# Reading a minibinder's interface with UPF0246 protein GN242_17910

The surface this binder covers on UPF0246 protein GN242_17910 includes an exposed aromatic patch, a loop running into a helix, and a scattering of lysines and arginines. The binder is a helical miniprotein of 86 residues.

Target sequence: MLLVISPAKTLDFESPLATQRYTQPALLEESQKLIAVARKLSPAEIGSLMHISDKLAELNAQRFNDWQPDFTPDNARQAILAFKGDVYTGLQAETFNEKEFEFAQQHLRMLSGLYGLLRPLDLMQAYRLEMGIKLANPAGKDLYSFWGDKLTHALNDALAAQGDAVLINLASDEYFKAVKPKLLQGDIIKPVFLDEKNGKFKVISFYAKKARGLMSRFIIENQLTKPEQLKQFDVDGYFFDAESSAGNELVFKRHE

Starting binder: QPNDKINAFMKKHGLTLAHKKKAKRELYEVYKEDSKLSADKFYDKMLSVAGSLLGLKPDDTSEIVQLYLELFEDHLEDTDSWLDQQ

Predicted complex (target, then binder):
């Protein structure tokens, strides 16, 4: 059973490392092509492209200019420890033991606009390049055109290596849109998290991001290998609701 | 794109630029203090502040709060300078 999550917009390169193990990103040659394109942008063009402040645009222009593919622990950090945000608050990867890091390395994949598909222990350098941005490149008008079928093929290779055909989609729609379901060689299971407000159950993005991280932790911590085991998820007041679930969507609810 | 969706929301509900700017500043003050609150208390405070400022139905208040949270998340590493940009 493989699971995918989104990256984060903020990064942590300062906290102590929970592991000294690392690997190299598989798609660095593609990352180099994207960096070459991004380096041609002025800070003003980056700010317009990404809808960010002048300060953040200058930070990311500097990040693109400083980027180089020879990753070491001195100039890069494991992706699962570098991303900081609501998903990663739920995941709490800094608390993993080596068994949990090993399980995550085999079964967790992280989508990225710059790196494509990362394993937890893949070294990365600091960046911001959201999958949904309209960065024109030789393959087309945006990153979806750039990545094409490549992320789906990389996921198929990972599914084949683990010997089953199940992918748990815990990514945002922005990031999962880079995956082509018709080309994926496996079943896609989508956990959906609903929170009750004013007597109605609905997706509240703020809560749903943390819940995707909590589910990812639940899978890794308990070393789950079967999608039906996800129905046991009861973290943070969530419970499985069979009546709302249909097909490959597993609906979890939390009361107000 | 959150800023564009906020602009469309303000127009749809007959709200002014003054409402937008005040909501941005007041909600950002709550956002800066989110580490001092549980997630539920934080979100409820965001709803309370937005509801008081904008006078909207609960579902519309929830919509605009989520849009402001997206906007603030986009600027987490630049806490104060971006508030003065339109």

All structures and outcomes here are computed rather than measured, so real binding may differ.

At the start, the binder's third helix lies against target Phe206 and Tyr207, while its fourth helix and the following loop reach target Lys9, Thr10 and Ser53. Each round mutates the current lead, the best design so far.

## Round 1: Q86F

Q: What does Q86F do at the binder's C-terminus?

A: Computed binding goes up sharply. Gln86 has no stable partner, whereas Phe86 rests against target Ile52 and Ser53, and binder Thr79 and Gln85 gain hydrogen bonds to target Lys55 and Asp54, respectively. The ring probably anchors the tail by covering nonpolar surface. This variant becomes the current lead.

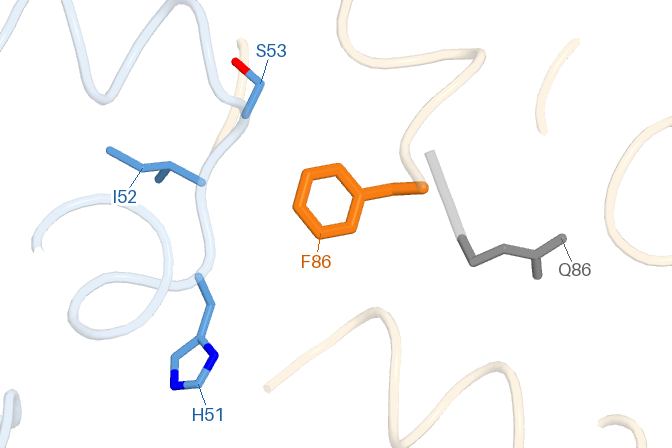
Q86F beside target His51, Ile52 and Ser53, with the old side chain gray, the new one orange and target residues blue. Throughout, dashed lines are the polar contacts of just the one model drawn; the text follows the consensus of the predictions, so the two can differ.

## Round 2: Q1M and E77D

Q: How do two loop mutations, Q1M and E77D, fare?

A: They come out behind in the prediction. Met1 still touches target His51 but loses glutamine's hydrogen bond to it. Asp77 stays against target Thr10 but gives up the salt bridge to Arg63, plausibly because aspartate is shorter. Their costs cannot be separated.

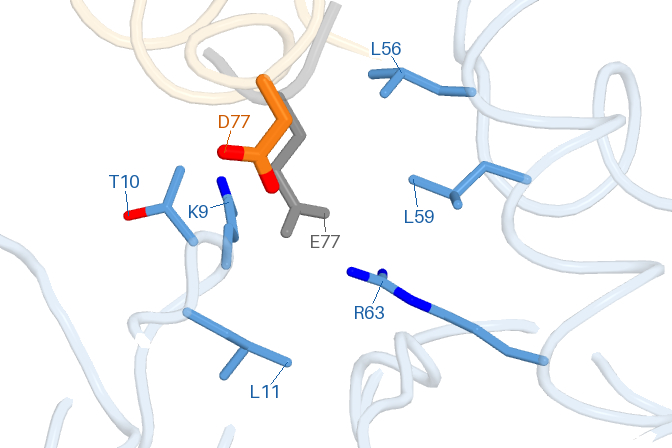
E77D with target Thr10, Leu59 and Arg63.

## Round 3: D74W and H75W

Q: What if D74W and H75W put tryptophans at the end of the fourth helix?

A: Predicted affinity is far lower. In the current lead, Asp74 forms salt bridges with target Lys9 and Arg128, while His75 touches target Leu56 and hydrogen-bonds to the Ser53 backbone. The variant cannot be placed reliably, so lost charge and crowding are only likely explanations.

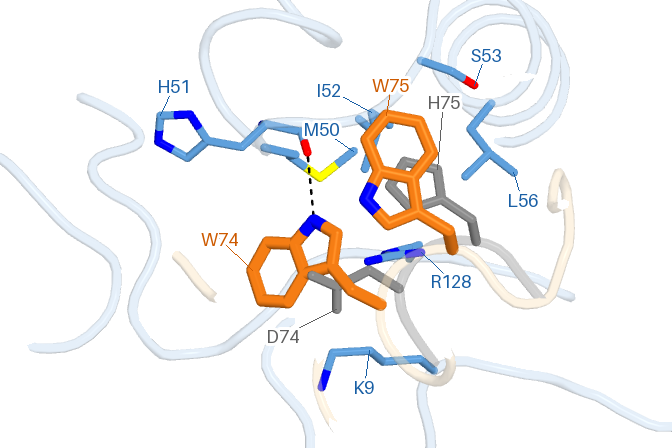
D74W and H75W with target Lys9, Ser53, Leu56 and Arg128.

## Round 4: D44W and S81Y

Q: What comes of adding aromatics to the third and fifth helices with D44W and S81Y?

A: The calculation strongly disfavors them. Binder Asp44 normally pairs with target Lys197, and Ser81 only grazes target Lys55. Removing the salt bridge may matter, but the variant's binding arrangement is too uncertain to show what either ring does.

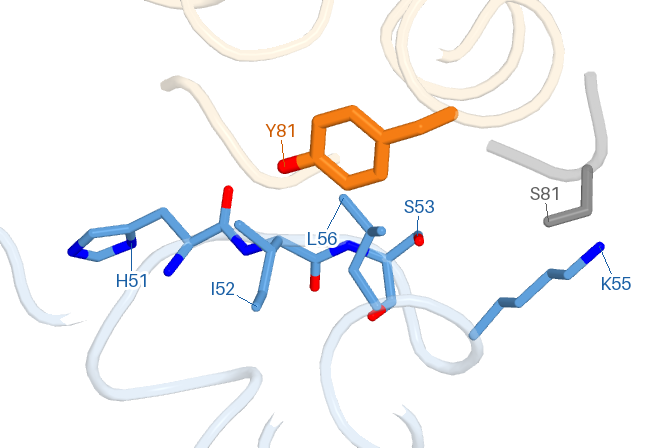
S81Y, overlaid on the earlier design's pose, near target Ser53, Lys55 and Leu56.

## Round 5: E77L and D78E

Q: How does the binder's acidic loop respond to E77L and D78E?

A: The result is a much poorer predicted binder, with no dependable position on the target. Leucine cannot reproduce Glu77's salt bridge to target Arg63. Lengthening Asp78 might also upset its hydrogen bond to target Ser53 and its fit against Lys55 and Leu56.

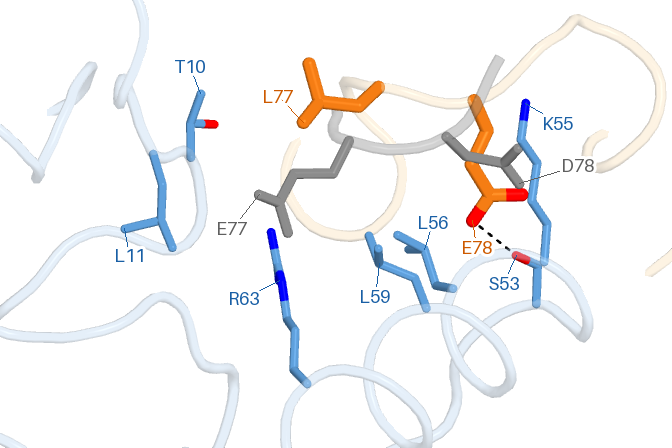
E77L and D78E with target Thr10, Ser53, Lys55, Leu56 and Arg63.

## Round 6: L76F and Q85N

Q: What happens when L76F enlarges one side chain and Q85N shortens another?

A: Computed binding goes down. Phe76 meets target Thr10 as leucine does, but Asn85 loses glutamine's contact with target Ser53 and its hydrogen bonds to Asp54. The shorter amide may fall out of reach, though either mutation could contribute.

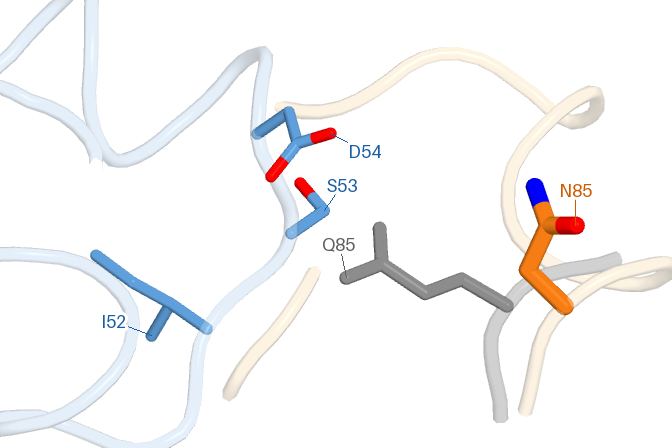
Q85N beside target Ile52, Ser53 and Asp54.

## Round 7: E73Q and D74E

Q: Do the conservative swaps E73Q and D74E matter in the fourth helix?

A: Yes, predicted affinity is lower. Binder Glu73 sits near the like-charged target Asp86 but forms a salt bridge with target Lys209; Gln73 hydrogen-bonds to both. Glu74 keeps the bridges to target Lys9 and Arg128. Although binder Tyr43 loses contact with target Phe206, the contacts offer no clear explanation.

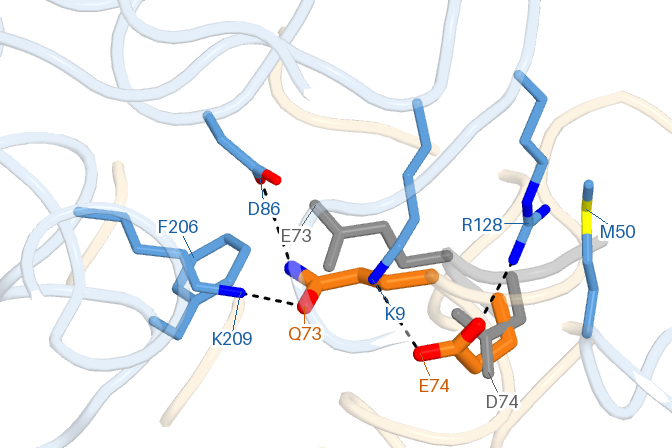
E73Q and D74E among target Lys9, Asp86, Arg128 and Lys209.

## Round 8: D78W

Q: What does D78W do on its own?

A: It comes out far behind in the prediction. No trustworthy complex emerges, but this time a single mutation is responsible. The small Asp78 hydrogen-bonds to target Ser53 while nestling against Lys55 and Leu56, a fit that a bulky indole probably cannot match.

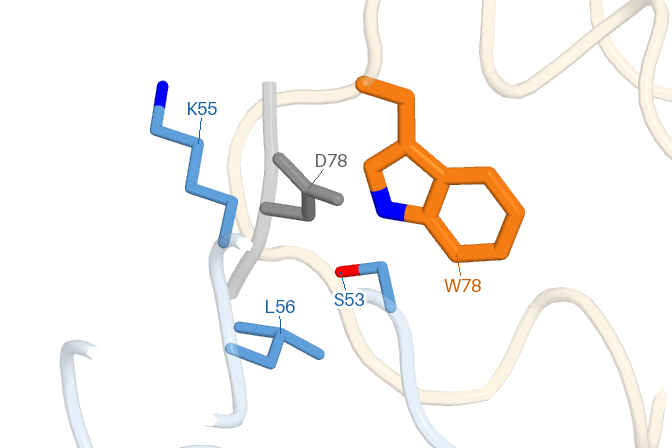
D78W, overlaid on the earlier design's pose, with target Ser53, Lys55 and Leu56.

## Round 9: Q1S and D34K

Q: How does Q1S fare alongside D34K, a charge reversal in the second helix?

A: The calculation strongly favors the pair. Ser1 touches target His51 without glutamine's hydrogen bond. Where Asp34 has no lasting contact, Lys34 forms a salt bridge with target Asp86 and lies against Phe206. Lysine's charged tip and nonpolar stem suit these partners, suggesting a source for the gain, though neither mutation is tested alone. Both join the current lead.

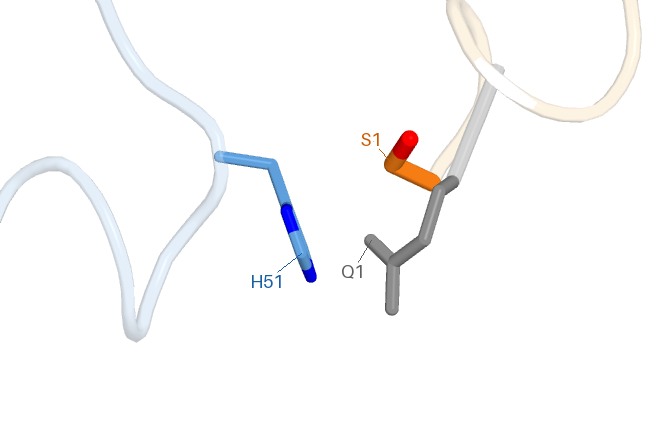
Q1S beside target His51.

## Round 10: A39S and D78E

Q: What about A39S, in the third helix, together with D78E?

A: This is a poorer predicted binder. Ser39 keeps alanine's contact with target Phe206 and adds a hydrogen bond to Lys210. Glu78 retains target Ser53 and Leu56 as partners but loses Lys55, hinting that length matters here as well as charge.

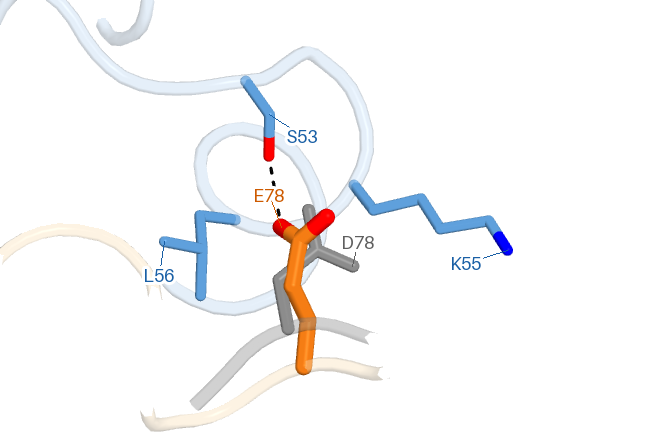
D78E with target Ser53, Lys55 and Leu56.

## Round 11: S62I and L76A

Q: What follows when S62I adds bulk to the fourth helix and L76A trims the next loop?

A: Predicted affinity is higher. Ser62 brushes target Lys202, and Ile62 extends that light touch to Lys197 and Asn198. Ala76 gives up most of leucine's contact with target Thr10, while binder His75 gains contact with target Ile52. The loop may settle differently, but these small shifts leave the cause unclear. Both mutations are carried forward.

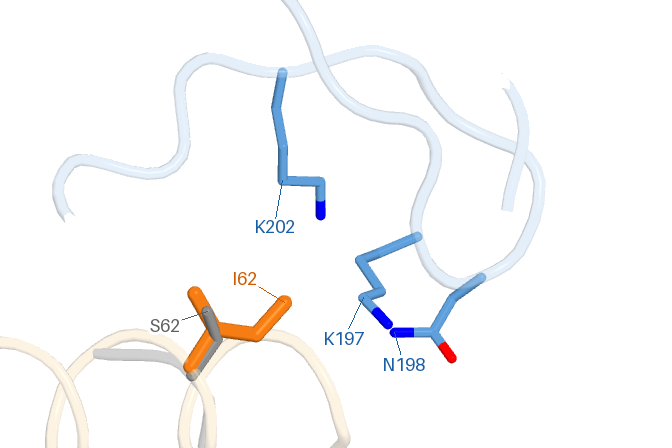
S62I near target Lys197, Asn198 and Lys202.

## Round 12: F42I and E77Y

Q: What if F42I removes one aromatic ring and E77Y adds another?

A: Computed binding goes down steeply. Ile42 loses phenylalanine's contact with target Phe206. Tyr77 touches target Thr10 and Leu11 and hydrogen-bonds to the latter's backbone, but forfeits Glu77's salt bridges, now to both Arg63 and Arg128 of the target. The new contacts apparently cannot replace the lost packing and charge pairing.

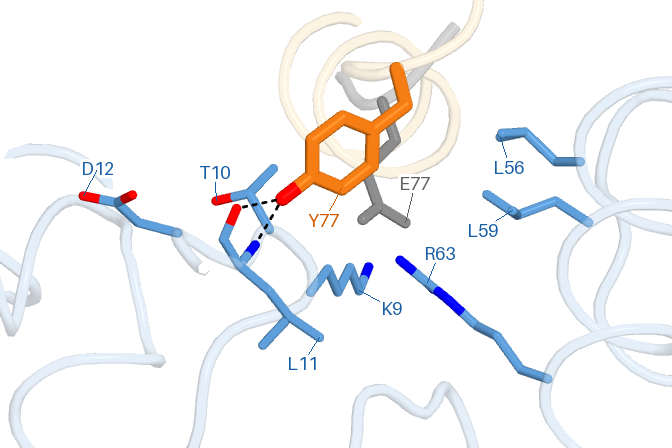
E77Y with target Thr10, Leu11 and Arg63.

## Round 13: Q66L and E73D

Q: How does the fourth helix take Q66L and E73D?

A: The variant comes out behind in the prediction. Gln66 skims target Ser205, whereas Leu66 sits against Ile204. Asp73, like glutamate, remains near the negative target Asp86, and binder Lys34 loses contact with target Phe206. These changes do not single out a cause.

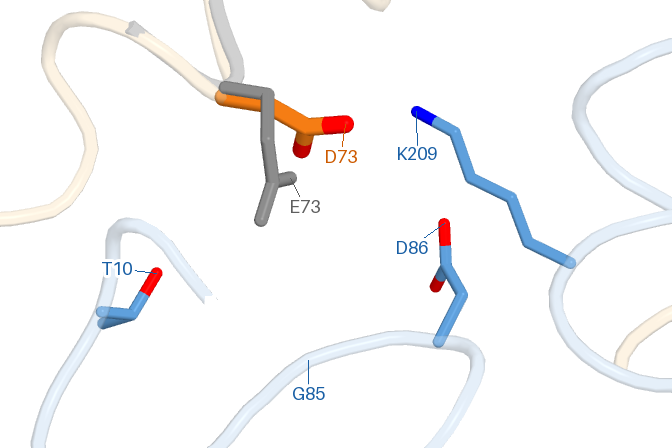
E73D near target Asp86 and Lys209.

## Round 14: L47A and Q66L

Q: And if Q66L is paired with L47A, in the third helix?

A: Predicted affinity is about the same, so the current lead stays. Ala47 drops a faint contact with target Lys197, and Leu66 again meets target Ile204. Binder Lys34 again leaves target Phe206, so that loss alone is unlikely to explain round 13. E73D looks the likelier cost there, unless L47A compensates here.

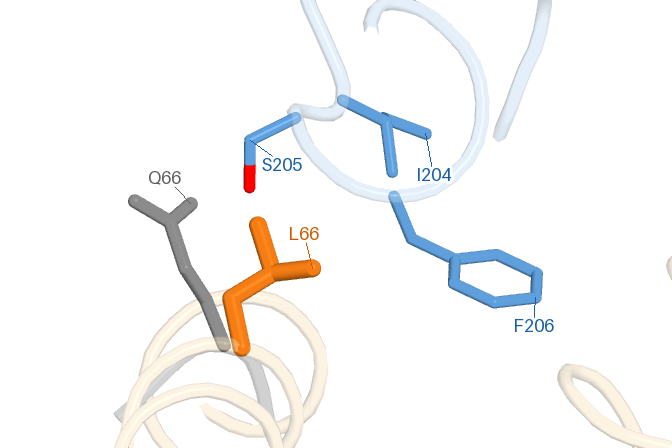
Q66L beside target Ile204, Ser205 and Phe206.

## Round 15: A76T

Q: What does a hydroxyl in the loop, from A76T, change?

A: Computed binding is essentially unchanged, and the mutation is not kept. Thr76 turns alanine's glancing contact with target Thr10 into a hydrogen bond, which may merely replace one with water.

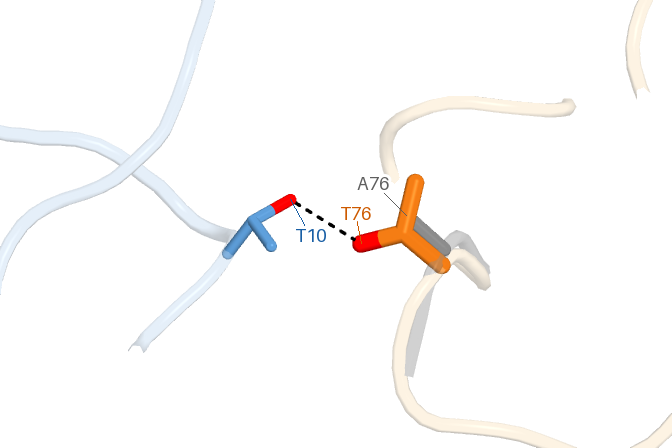
A76T beside target Thr10.

## What this target wants from a binder

The best design overall carries Q1S, D34K, S62I, L76A and Q86F. It is a far better predicted binder than the start, with a confidently modelled interface.

Final binder: SPNDKINAFMKKHGLTLAHKKKAKRELYEVYKEKSKLSADKFYDKMLSVAGSLLGLKPDDTIEIVQLYLELFEDHAEDTDSWLDQF

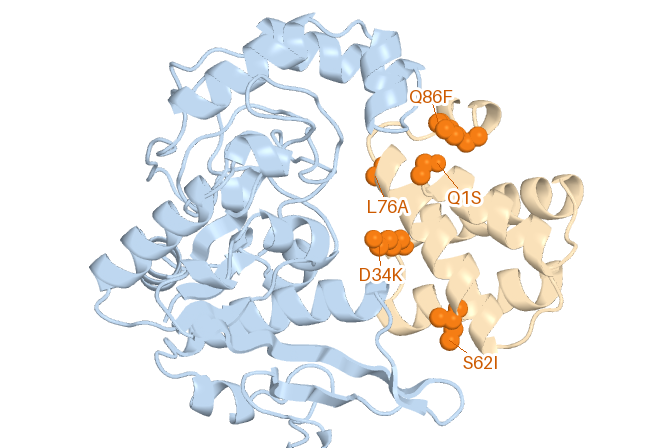
The whole final complex, with the target pale blue, the binder pale orange and side chains that differ from the start as orange spheres.

The predictions favor nonpolar cover in two places. Binder Phe42, Tyr43 and Leu69 gather around target Phe206, while binder Phe86, the only gain traced to a single mutation, covers target Ile52 and Ser53.

Around these, they favor matched charges: binder Lys34 facing target Asp86, and binder acids at 44, 74 and 77 facing target Lys197, Lys9 and Arg63, respectively. Binder His75, Asp78 and Gln85 supply hydrogen bonds along target Ser53 and Asp54, and a small side chain suffices at binder position 76.

The predictions disfavor tryptophan at binder position 78. Paired mutations, whose effects are harder to assign, also argue against replacing the salt-bridging acids with bulky uncharged residues, or changing side-chain length at binder positions 73, 77, 78 and 85.